User: Which surface of the PNO1 KH domain-containing protein from Thermoproteaceae does this antibody Fv cover, and how? Here are the sequences.
Target: MASEYLRGIIYEPIDKKRLRAAREFVKLVDGKYGHRVELDEKQLYIKITPGPEATVDSILKIRDMARAIALGFDPEKALMLENDEYTLAVIELKEYTDKPNHLRRIKGRIIGEEGRAKRTIENLAEVSMVVGDNYVALLGKLDDVEIAKRAVEMIIEGKKHGTVYKFIQSVKRRR
Starting design: VH: EVQLQQSGTVLARPGTSVKMSCKASGYTITKHDLHWVKQRPGQGLEWIGSIKPSNGKTNYKQKFKGKAKLTAVTSASTAYMEVNSLTNEDSAVYYCTRDKEPGILAYWGQGTLVTVSA VL: DIQMTQTTSSLSASLGDRVTIGCRASQDVQIFLNWYQQKPDGAVRLLIYYAMKLQSGVPSRFSGSGSGTHFSLTISNLEQEDIGTYFCHQDDSKPLTFGSGTKLEIK

Co-folded model of the target and the binder:
Amino acid sequence: MASEYLRGIIYEPIDKKRLRAAREFVKLVDGKYGHRVELDEKQLYIKITPGPEATVDSILKIRDMARAIALGFDPEKALMLENDEYTLAVIELKEYTDKPNHLRRIKGRIIGEEGRAKRTIENLAEVSMVVGDNYVALLGKLDDVEIAKRAVEMIIEGKKHGTVYKFIQSVKRRR
Amino acid sequence: EVQLQQSGTVLARPGTSVKMSCKASGYTITKHDLHWVKQRPGQGLEWIGSIKPSNGKTNYKQKFKGKAKLTAVTSASTAYMEVNSLTNEDSAVYYCTRDKEPGILAYWGQGTLVTVSA
Amino acid sequence: DIQMTQTTSSLSASLGDRVTIGCRASQDVQIFLNWYQQKPDGAVRLLIYYAMKLQSGVPSRFSGSGSGTHFSLTISNLEQEDIGTYFCHQDDSKPLTFGSGTKLEIK
Repeated sequence: MASEYLRGIIYEPIDKKRLRAAREFVKLVDGKYGHRVELDEKQLYIKITPGPEATVDSILKIRDMARAIALGFDPEKALMLENDEYTLAVIELKEYTDKPNHLRRIKGRIIGEEGRAKRTIENLAEVSMVVGDNYVALLGKLDDVEIAKRAVEMIIEGKKHGTVYKFIQSVKRRR
Repeated sequence: EVQLQQSGTVLARPGTSVKMSCKASGYTITKHDLHWVKQRPGQGLEWIGSIKPSNGKTNYKQKFKGKAKLTAVTSASTAYMEVNSLTNEDSAVYYCTRDKEPGILAYWGQGTLVTVSA
Repeated sequence: DIQMTQTTSSLSASLGDRVTIGCRASQDVQIFLNWYQQKPDGAVRLLIYYAMKLQSGVPSRFSGSGSGTHFSLTISNLEQEDIGTYFCHQDDSKPLTFGSGTKLEIK
């Protein structure tokens, strides 16, 4: 009855460079939430097999955790998605430009010199951020992720970093 | 618990060198930069420089280039500062401090008093 | 080099008072302004970073405000343990620079 929706096996593709993180993740979660979780290192995916007591919520959580691993988050960060308050969001950078030089500049501004802009946004908004080849991934509480997503969009739009930081601070304070 | 334990008081003669230590515990020393700060008697705080223990890279305030030398021995979880060619102007308390984010000096040692006198 | 100015070198206040200490930067440092407390015995601790964010373990009676070139530290409901010298500090660019300090005494 409860598992009718959840009969299908879920496959989350990963890059070869994520295999170490994926191994650690599988060790931490296999069997823990009533699901079998396996890593196929040859075909490069995380396989999630729903158990008989699976709920829709438990399956979506573990799939989101696996997706966070694939995006570049450490296992301890990905496990935060067990908590219903936490969410994962992805900004697809190709929606803003398909020019390689512009994409590189945008990513450089999001990261900042020695990673300063990325860390400042993470600290102010209270999120974790990964900047991938064509995306920015955000992990944190729902409201915090929405603030950080807006902050990243402001950088893409060409706003000064100081303006972006002041925006985050003002919204977090709820002035 | 992060702790920075600094070496003891030094009495030194002008023209000599002093090397002081900062032993880090409660974290992996290669994960954060260490900074050194000078305070002359009755005066404020002055940044000397920093070291990244993972690769030994240093940054110095211009006036301390060639005057102070920052090193780290990661296997001993210990950073060092050597101050050469001591004069009365080098009489100060010297703090080591660890950042939590680059430039945010969240953890401080107790200070090392250096007194230079003839 | 960015100069940090604390025009008030010494301040005297009573227990329970609200105290505000100012700091000005010679150029825009965005939000990269920190506050430190130095106790009479020389011990230093971080109070505030990112201009207004409270460091873990610091009492909530401490607060910071400002951005750009004008910043302040406020201590509400002053307590005996708040005796010491307060330094602002910018980490926007190297060299890192401190204000000259404001010594807080309690009547």

Expert: It covers a helical face. One stretch offers Arg116, Arg119, Thr120, Asn123 and Leu124; another offers Gly162, Tyr165, Lys166 and Gln169. That mixes positive charge, polar groups and some greasy surface. From the antibody, HC Glu101 in CDR-H3 pairs with target Arg119, while the light chain supplies most of the rest: Ile31 and Phe32 in CDR-L1, Tyr50 in CDR-L2 and Asp91 in CDR-L3. Numbering runs sequentially along each chain, not by an antibody scheme. Structures and outcomes alike are computed: each change in binding reflects how a structure prediction model rates that variant's interface, and nothing is measured.

User: Assess whether LC Ile31Val, Phe32Leu and Asp92Ser together damage binding to the target.

Expert: Ile31 packs against Leu124, Tyr165 and Gln169 of the target, Phe32 against Arg116, Thr120 and Tyr165, and Asp92 only grazes Arg116. The mutations do damage it: predicted binding suffers badly, and the incumbent stays. The model finds no reliable pose, so there are no new contacts to read. Losing the aromatic ring at 32 may contribute, but the three changes aren't separated.

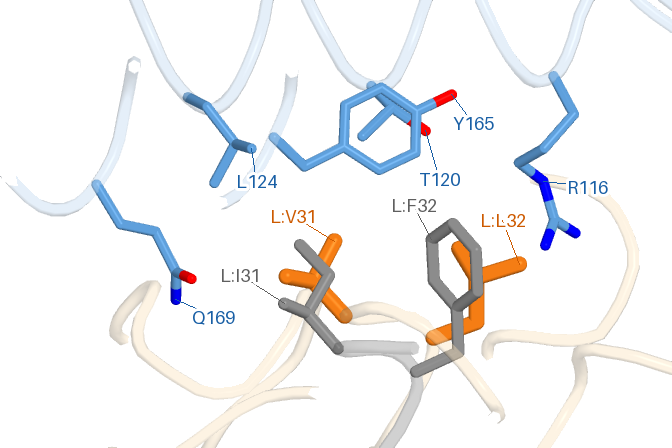
LC Ile31Val and Phe32Leu near target Arg116, Thr120, Leu124, Tyr165 and Gln169, with the old side chains gray, the new ones orange and the target blue. These views use one predicted model apiece and draw its polar contacts as dashes; some don't hold up in repeat predictions, and the text doesn't count them.

User: I'm planning to introduce HC Leu34Ile with LC Ile31Val and Asp91Arg. What happens to binding?

Expert: HC Leu34, in CDR-H1, has no steady target contact. LC Ile31 packs as before, and Asp91 makes a salt bridge and a backbone hydrogen bond to Arg116. Predicted binding increases, and all three mutations carry forward. Val31 still packs on Leu124 and Tyr165. Arg91 keeps the backbone hydrogen bond but sets like charge beside Arg116, so the contacts don't explain the gain. Since Val31 is accepted here, it is an unlikely culprit in the previous design.

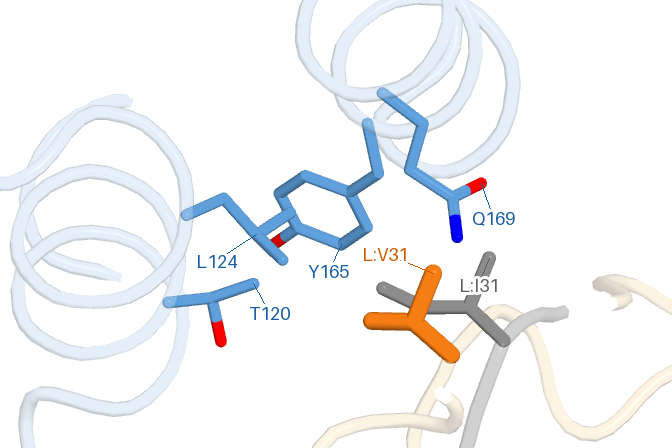
LC Ile31Val beside target Thr120, Leu124, Tyr165 and Gln169.

User: If we make HC Glu101Asp and LC Tyr50Pro, do we lose affinity?

Expert: Glu101 forms a salt bridge with target Arg119 and a hydrogen bond to Asn123; Tyr50 packs on Thr120 and Asn123. Yes, affinity is predicted to fall, and by a lot, so the incumbent stands. No dependable pose remains. Proline lacks tyrosine's ring and hydroxyl, which may matter, though Asp101 changes at the same time.

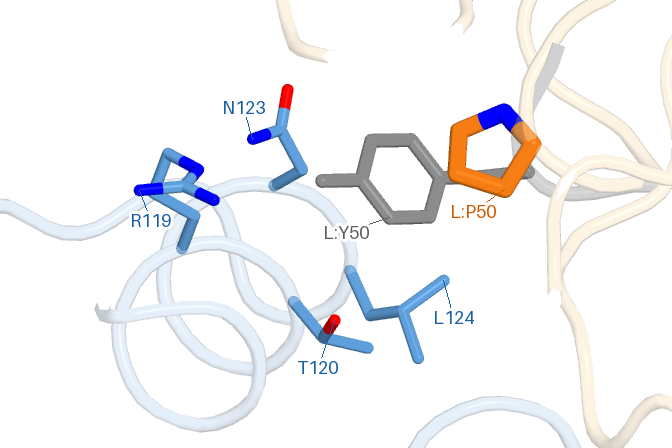
LC Tyr50Pro, laid onto the incumbent's pose, near target Arg119, Thr120, Asn123 and Leu124.

User: Assess whether LC Gln30Asn and Asp92Leu damage binding.

Expert: Gln30's side chain hydrogen-bonds to the backbone of target Gly162 and packs on Tyr165. In the incumbent, Asp92 makes a salt bridge and a backbone hydrogen bond to Arg116. The pair does damage binding, with a large predicted loss, and is dropped. The pose can't be trusted. Leucine cannot offer Arg116 a negative charge, a plausible part of the problem.

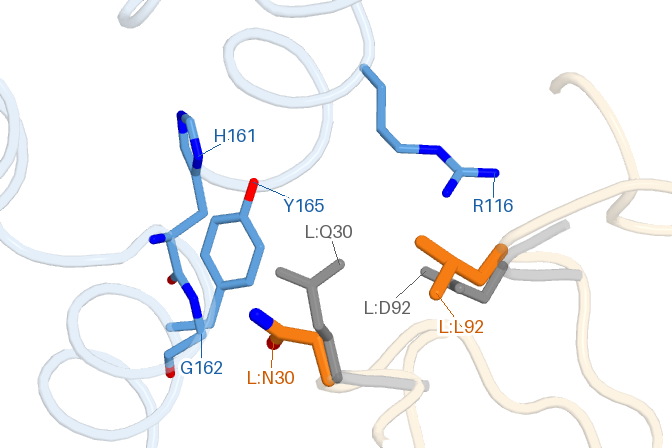
LC Gln30Asn and Asp92Leu, laid onto the incumbent's pose, near target Arg116, His161, Gly162 and Tyr165.

User: I'm planning to introduce HC Glu101Gly and LC Arg91Gln. What happens to binding?

Expert: Glu101 holds Arg119 and Asn123 as described; Arg91 gives Arg116 a backbone hydrogen bond despite the like charge. Predicted binding decreases sharply, and the incumbent is unchanged. This time a pose survives. Gln91 keeps the backbone bond, but Gly101 has no steady target contact. The missing acid opposite Arg119 is the likelier reason, even with LC Lys53 gaining a salt bridge to Glu126.

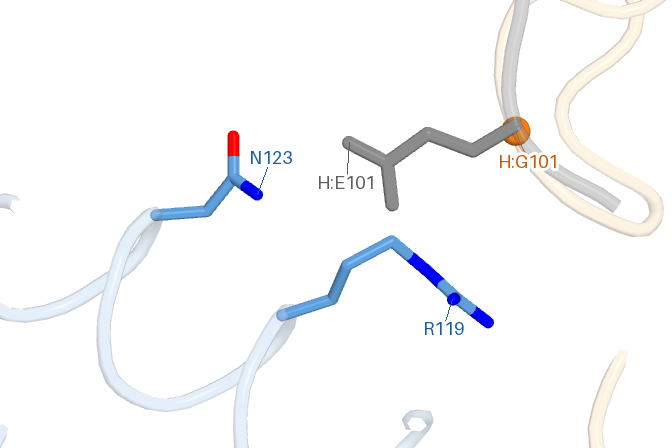
HC Glu101Gly near target Arg119 and Asn123.

User: If we make LC Phe32Trp and Tyr49Val, do we lose affinity?

Expert: Phe32 packs on Arg116, Thr120 and Tyr165, while Tyr49, a framework residue, merely brushes Asn123. Yes, a large loss of affinity is predicted, and neither mutation is kept. No credible pose emerges. Tryptophan is aromatic but bulkier, so it may not fit, though Val49 could share the blame.

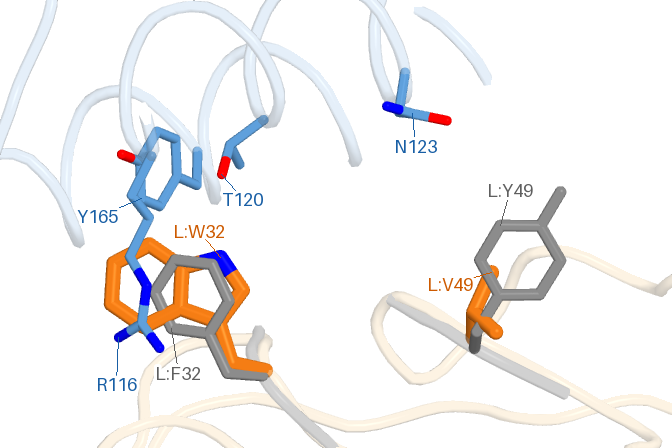
LC Phe32Trp and Tyr49Val, laid onto the incumbent's pose, near target Arg116, Thr120, Asn123 and Tyr165.

User: Assess whether HC Lys52Arg and Glu101Asp with LC Gln30Tyr damage binding.

Expert: HC Lys52, in CDR-H2, has no steady target contact; Glu101 and Gln30 make the contacts already given. The set does damage it: predicted binding is plainly worse, though not drastically, and the incumbent holds. Asp101 now only skims Arg119 and Asn123, and Tyr30 packs on Gly162 without the hydrogen bond. Aspartate's shorter side chain may weaken the grip on Arg119.

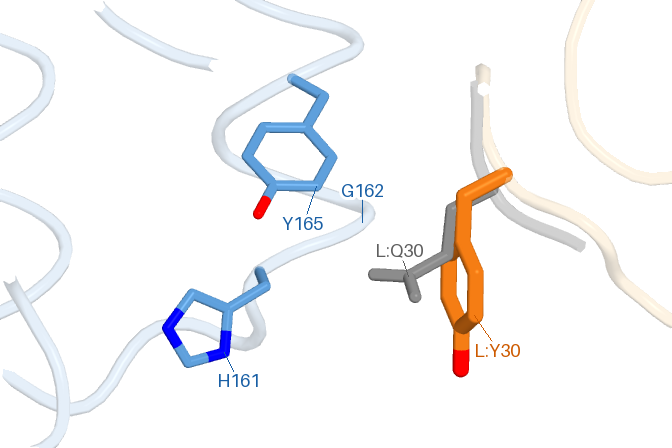
LC Gln30Tyr near target His161, Gly162 and Tyr165.

User: I'm planning to introduce LC Val31Ser, Arg91Leu and Asp92Tyr. What happens to binding?

Expert: Val31 packs on Leu124 and Tyr165, Arg91 hydrogen-bonds to Arg116 through its backbone, and Asp92 adds the salt bridge there. Predicted binding drops steeply, so nothing carries forward. The pose isn't reliable. Serine is less greasy than valine and tyrosine carries no acid; either could hurt, and this design can't separate them.

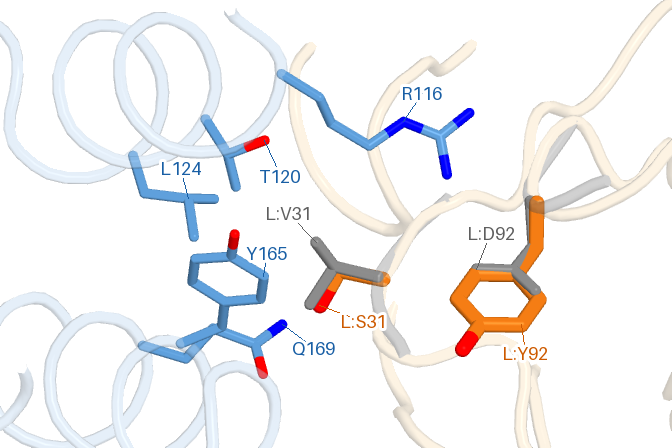
LC Val31Ser and Asp92Tyr, laid onto the incumbent's pose, near target Arg116, Thr120, Leu124, Tyr165 and Gln169.

User: If we make HC Pro102Ser and LC Tyr50Arg, do we lose affinity?

Expert: Pro102 lightly touches Arg119; Tyr50 packs on Thr120 and Asn123. Yes, affinity is predicted to fall heavily, and the incumbent remains. No new contacts can be read with confidence. Arginine trades an aromatic ring for positive charge on a surface already rich in it, a likely handicap.

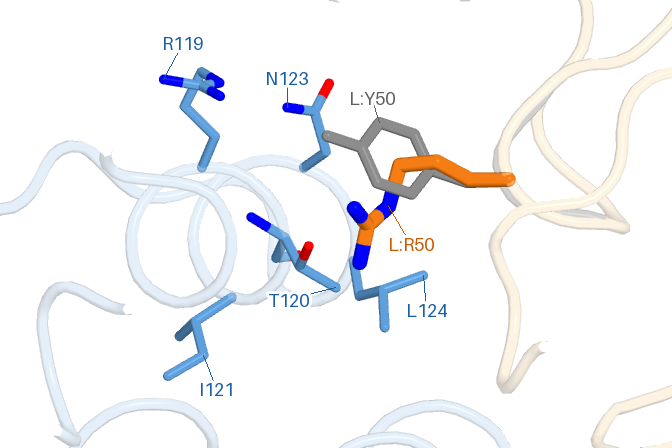
LC Tyr50Arg, laid onto the incumbent's pose, near target Arg119, Thr120, Ile121, Asn123 and Leu124.

User: Assess whether HC Glu101Ser and LC Phe32Val damage binding.

Expert: Glu101 pairs with Arg119, and Phe32 packs on Arg116, Thr120 and Tyr165. They do: predicted binding suffers greatly, and both are left out. The model settles on no firm pose. One mutation removes a charge and the other a ring, so either or both may be responsible.

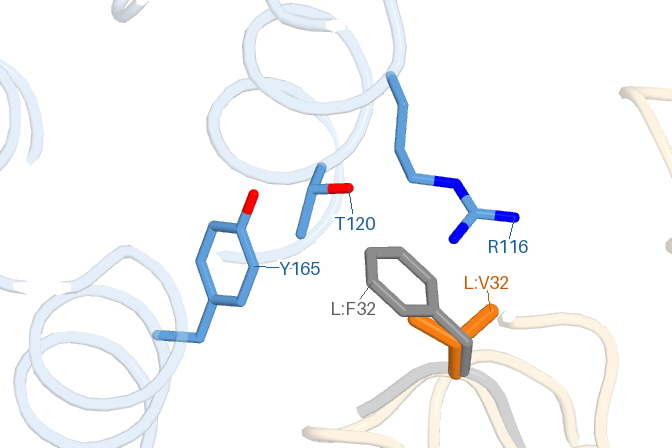
LC Phe32Val, laid onto the incumbent's pose, near target Arg116, Thr120 and Tyr165.

User: I'm planning to introduce HC Glu101Asp with LC Gln30Thr and Phe32Tyr. What happens to binding?

Expert: These replace the Arg119 salt bridge, the Gly162 hydrogen bond and the packing around Thr120. Predicted binding stays about level, so the incumbent is retained. Asp101 and Thr30 touch only lightly, but Tyr32 still packs on Arg116 and Thr120 and adds hydrogen bonds to Thr120 and Tyr165. Those may offset what is lost elsewhere.

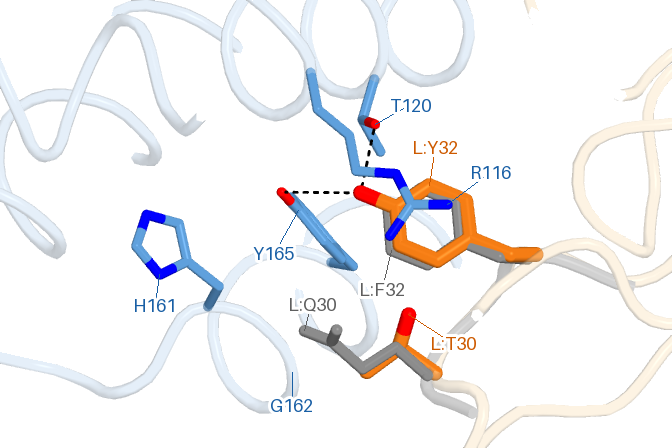
LC Phe32Tyr and Gln30Thr near target Arg116, Thr120, His161, Gly162 and Tyr165.

User: If we make LC Gln30Glu and Ala51Ile, do we lose affinity?

Expert: Gln30 has its hydrogen bond to Gly162's backbone; Ala51, in CDR-L2, just reaches Gln169. No, we are predicted to gain affinity, and both mutations join the incumbent. Glu30 gives up that bond and only brushes Gly162 and Tyr165, Ile51 touches no more than alanine did, and Tyr50 now also packs on Leu124. The contacts don't fully explain the gain; an added negative charge may suit this positively charged surface.

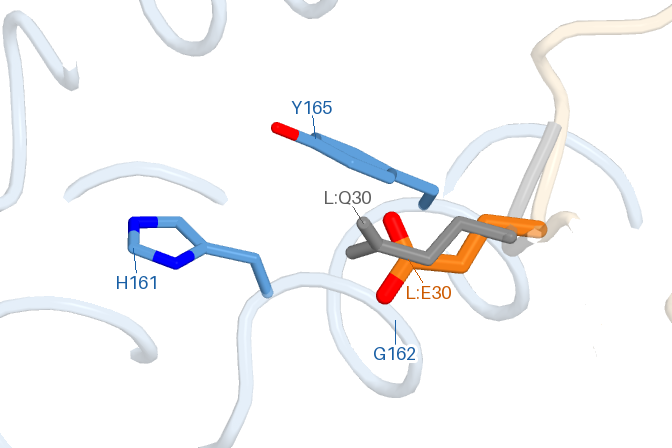
LC Gln30Glu near target His161, Gly162 and Tyr165.

User: Assess whether HC Glu101Arg with LC Tyr50Phe and Arg91Gly damages binding.

Expert: Glu101 pairs with Arg119, Tyr50 packs on Thr120, Asn123 and Leu124, and Arg91 has its backbone bond to Arg116. The trio does damage it, with a large predicted loss, and the incumbent stays. The pose is not dependable. Arg101 would set positive charge against Arg119, a likely fault, which leaves Phe50 untested on its own.

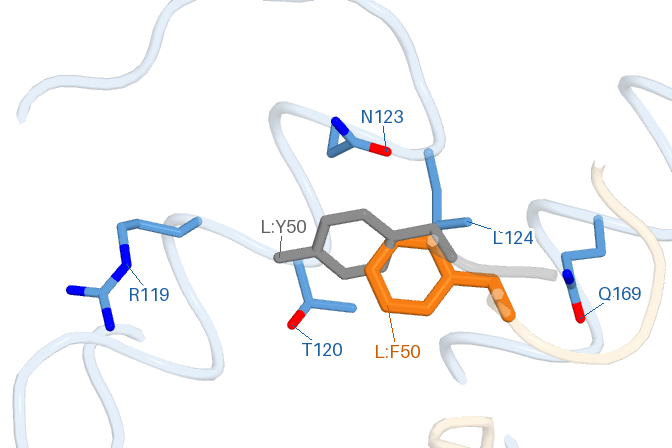
LC Tyr50Phe near target Arg119, Thr120, Asn123, Leu124 and Gln169.

User: I'm planning to introduce LC Tyr50Ser and Asp92Glu. What happens to binding?

Expert: Tyr50 packs on Thr120, Asn123 and Leu124, and Asp92 makes the salt bridge and backbone hydrogen bond to Arg116. Predicted binding falls far, and neither mutation is adopted. No trustworthy pose results. Serine loses the ring's packing surface; Glu92 keeps the charge, so Ser50 looks the likelier cause, without proof.

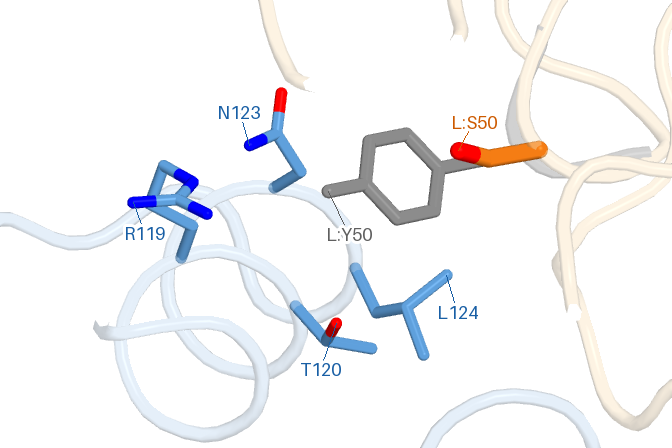
LC Tyr50Ser, laid onto the incumbent's pose, near target Arg119, Thr120, Asn123 and Leu124.

User: Which design is best overall?

Expert: The incumbent with HC Leu34Ile and LC Gln30Glu, Ile31Val, Ala51Ile and Asp91Arg. It is predicted to bind far better than the start, though confidence in its modelled interface is only moderate.
Final design: VH: EVQLQQSGTVLARPGTSVKMSCKASGYTITKHDIHWVKQRPGQGLEWIGSIKPSNGKTNYKQKFKGKAKLTAVTSASTAYMEVNSLTNEDSAVYYCTRDKEPGILAYWGQGTLVTVSA VL: DIQMTQTTSSLSASLGDRVTIGCRASQDVEVFLNWYQQKPDGAVRLLIYYIMKLQSGVPSRFSGSGSGTHFSLTISNLEQEDIGTYFCHQRDSKPLTFGSGTKLEIK

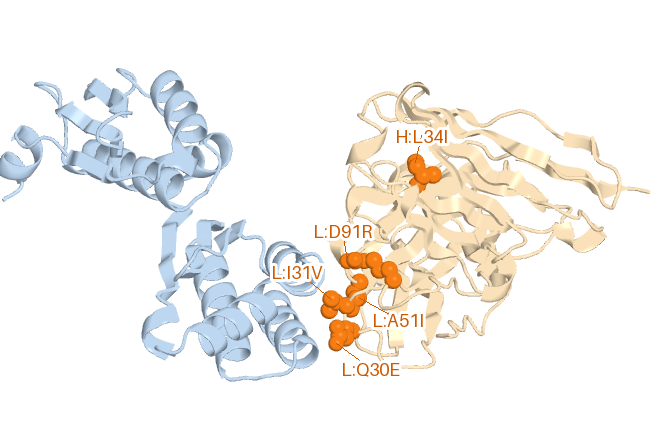
The whole final complex, with the target pale blue, the binder pale orange and the side chains that differ from the start as orange spheres.

User: So what does this target want from a binder?

Expert: The predictions favor an acid at HC 101 facing Arg119. Glutamate is the safest choice; aspartate holds level in one combination but not in others, and glycine, serine and arginine all appear in steep losses. They also favor Asp92 in the light chain, facing Arg116, though every replacement there comes with another mutation.

At LC 32, keep a mid-sized aromatic: phenylalanine or tyrosine serves, while leucine, valine and bulky tryptophan sit in failing combinations. Keep Tyr50 for its packing on Thr120, Asn123 and Leu124; no substitute holds up, though none is tried alone. A greasy residue suits LC 31, where valine works and serine is doubtful. LC 30 is more forgiving: glutamate is in the best design and threonine in a level one. Arg91 is favored despite its like charge, for reasons the contacts don't show.

Above all, avoid stripping the acids that face the target's arginines, adding positive charge at HC 101 or LC 50, or swapping the central aromatics for small or aliphatic side chains.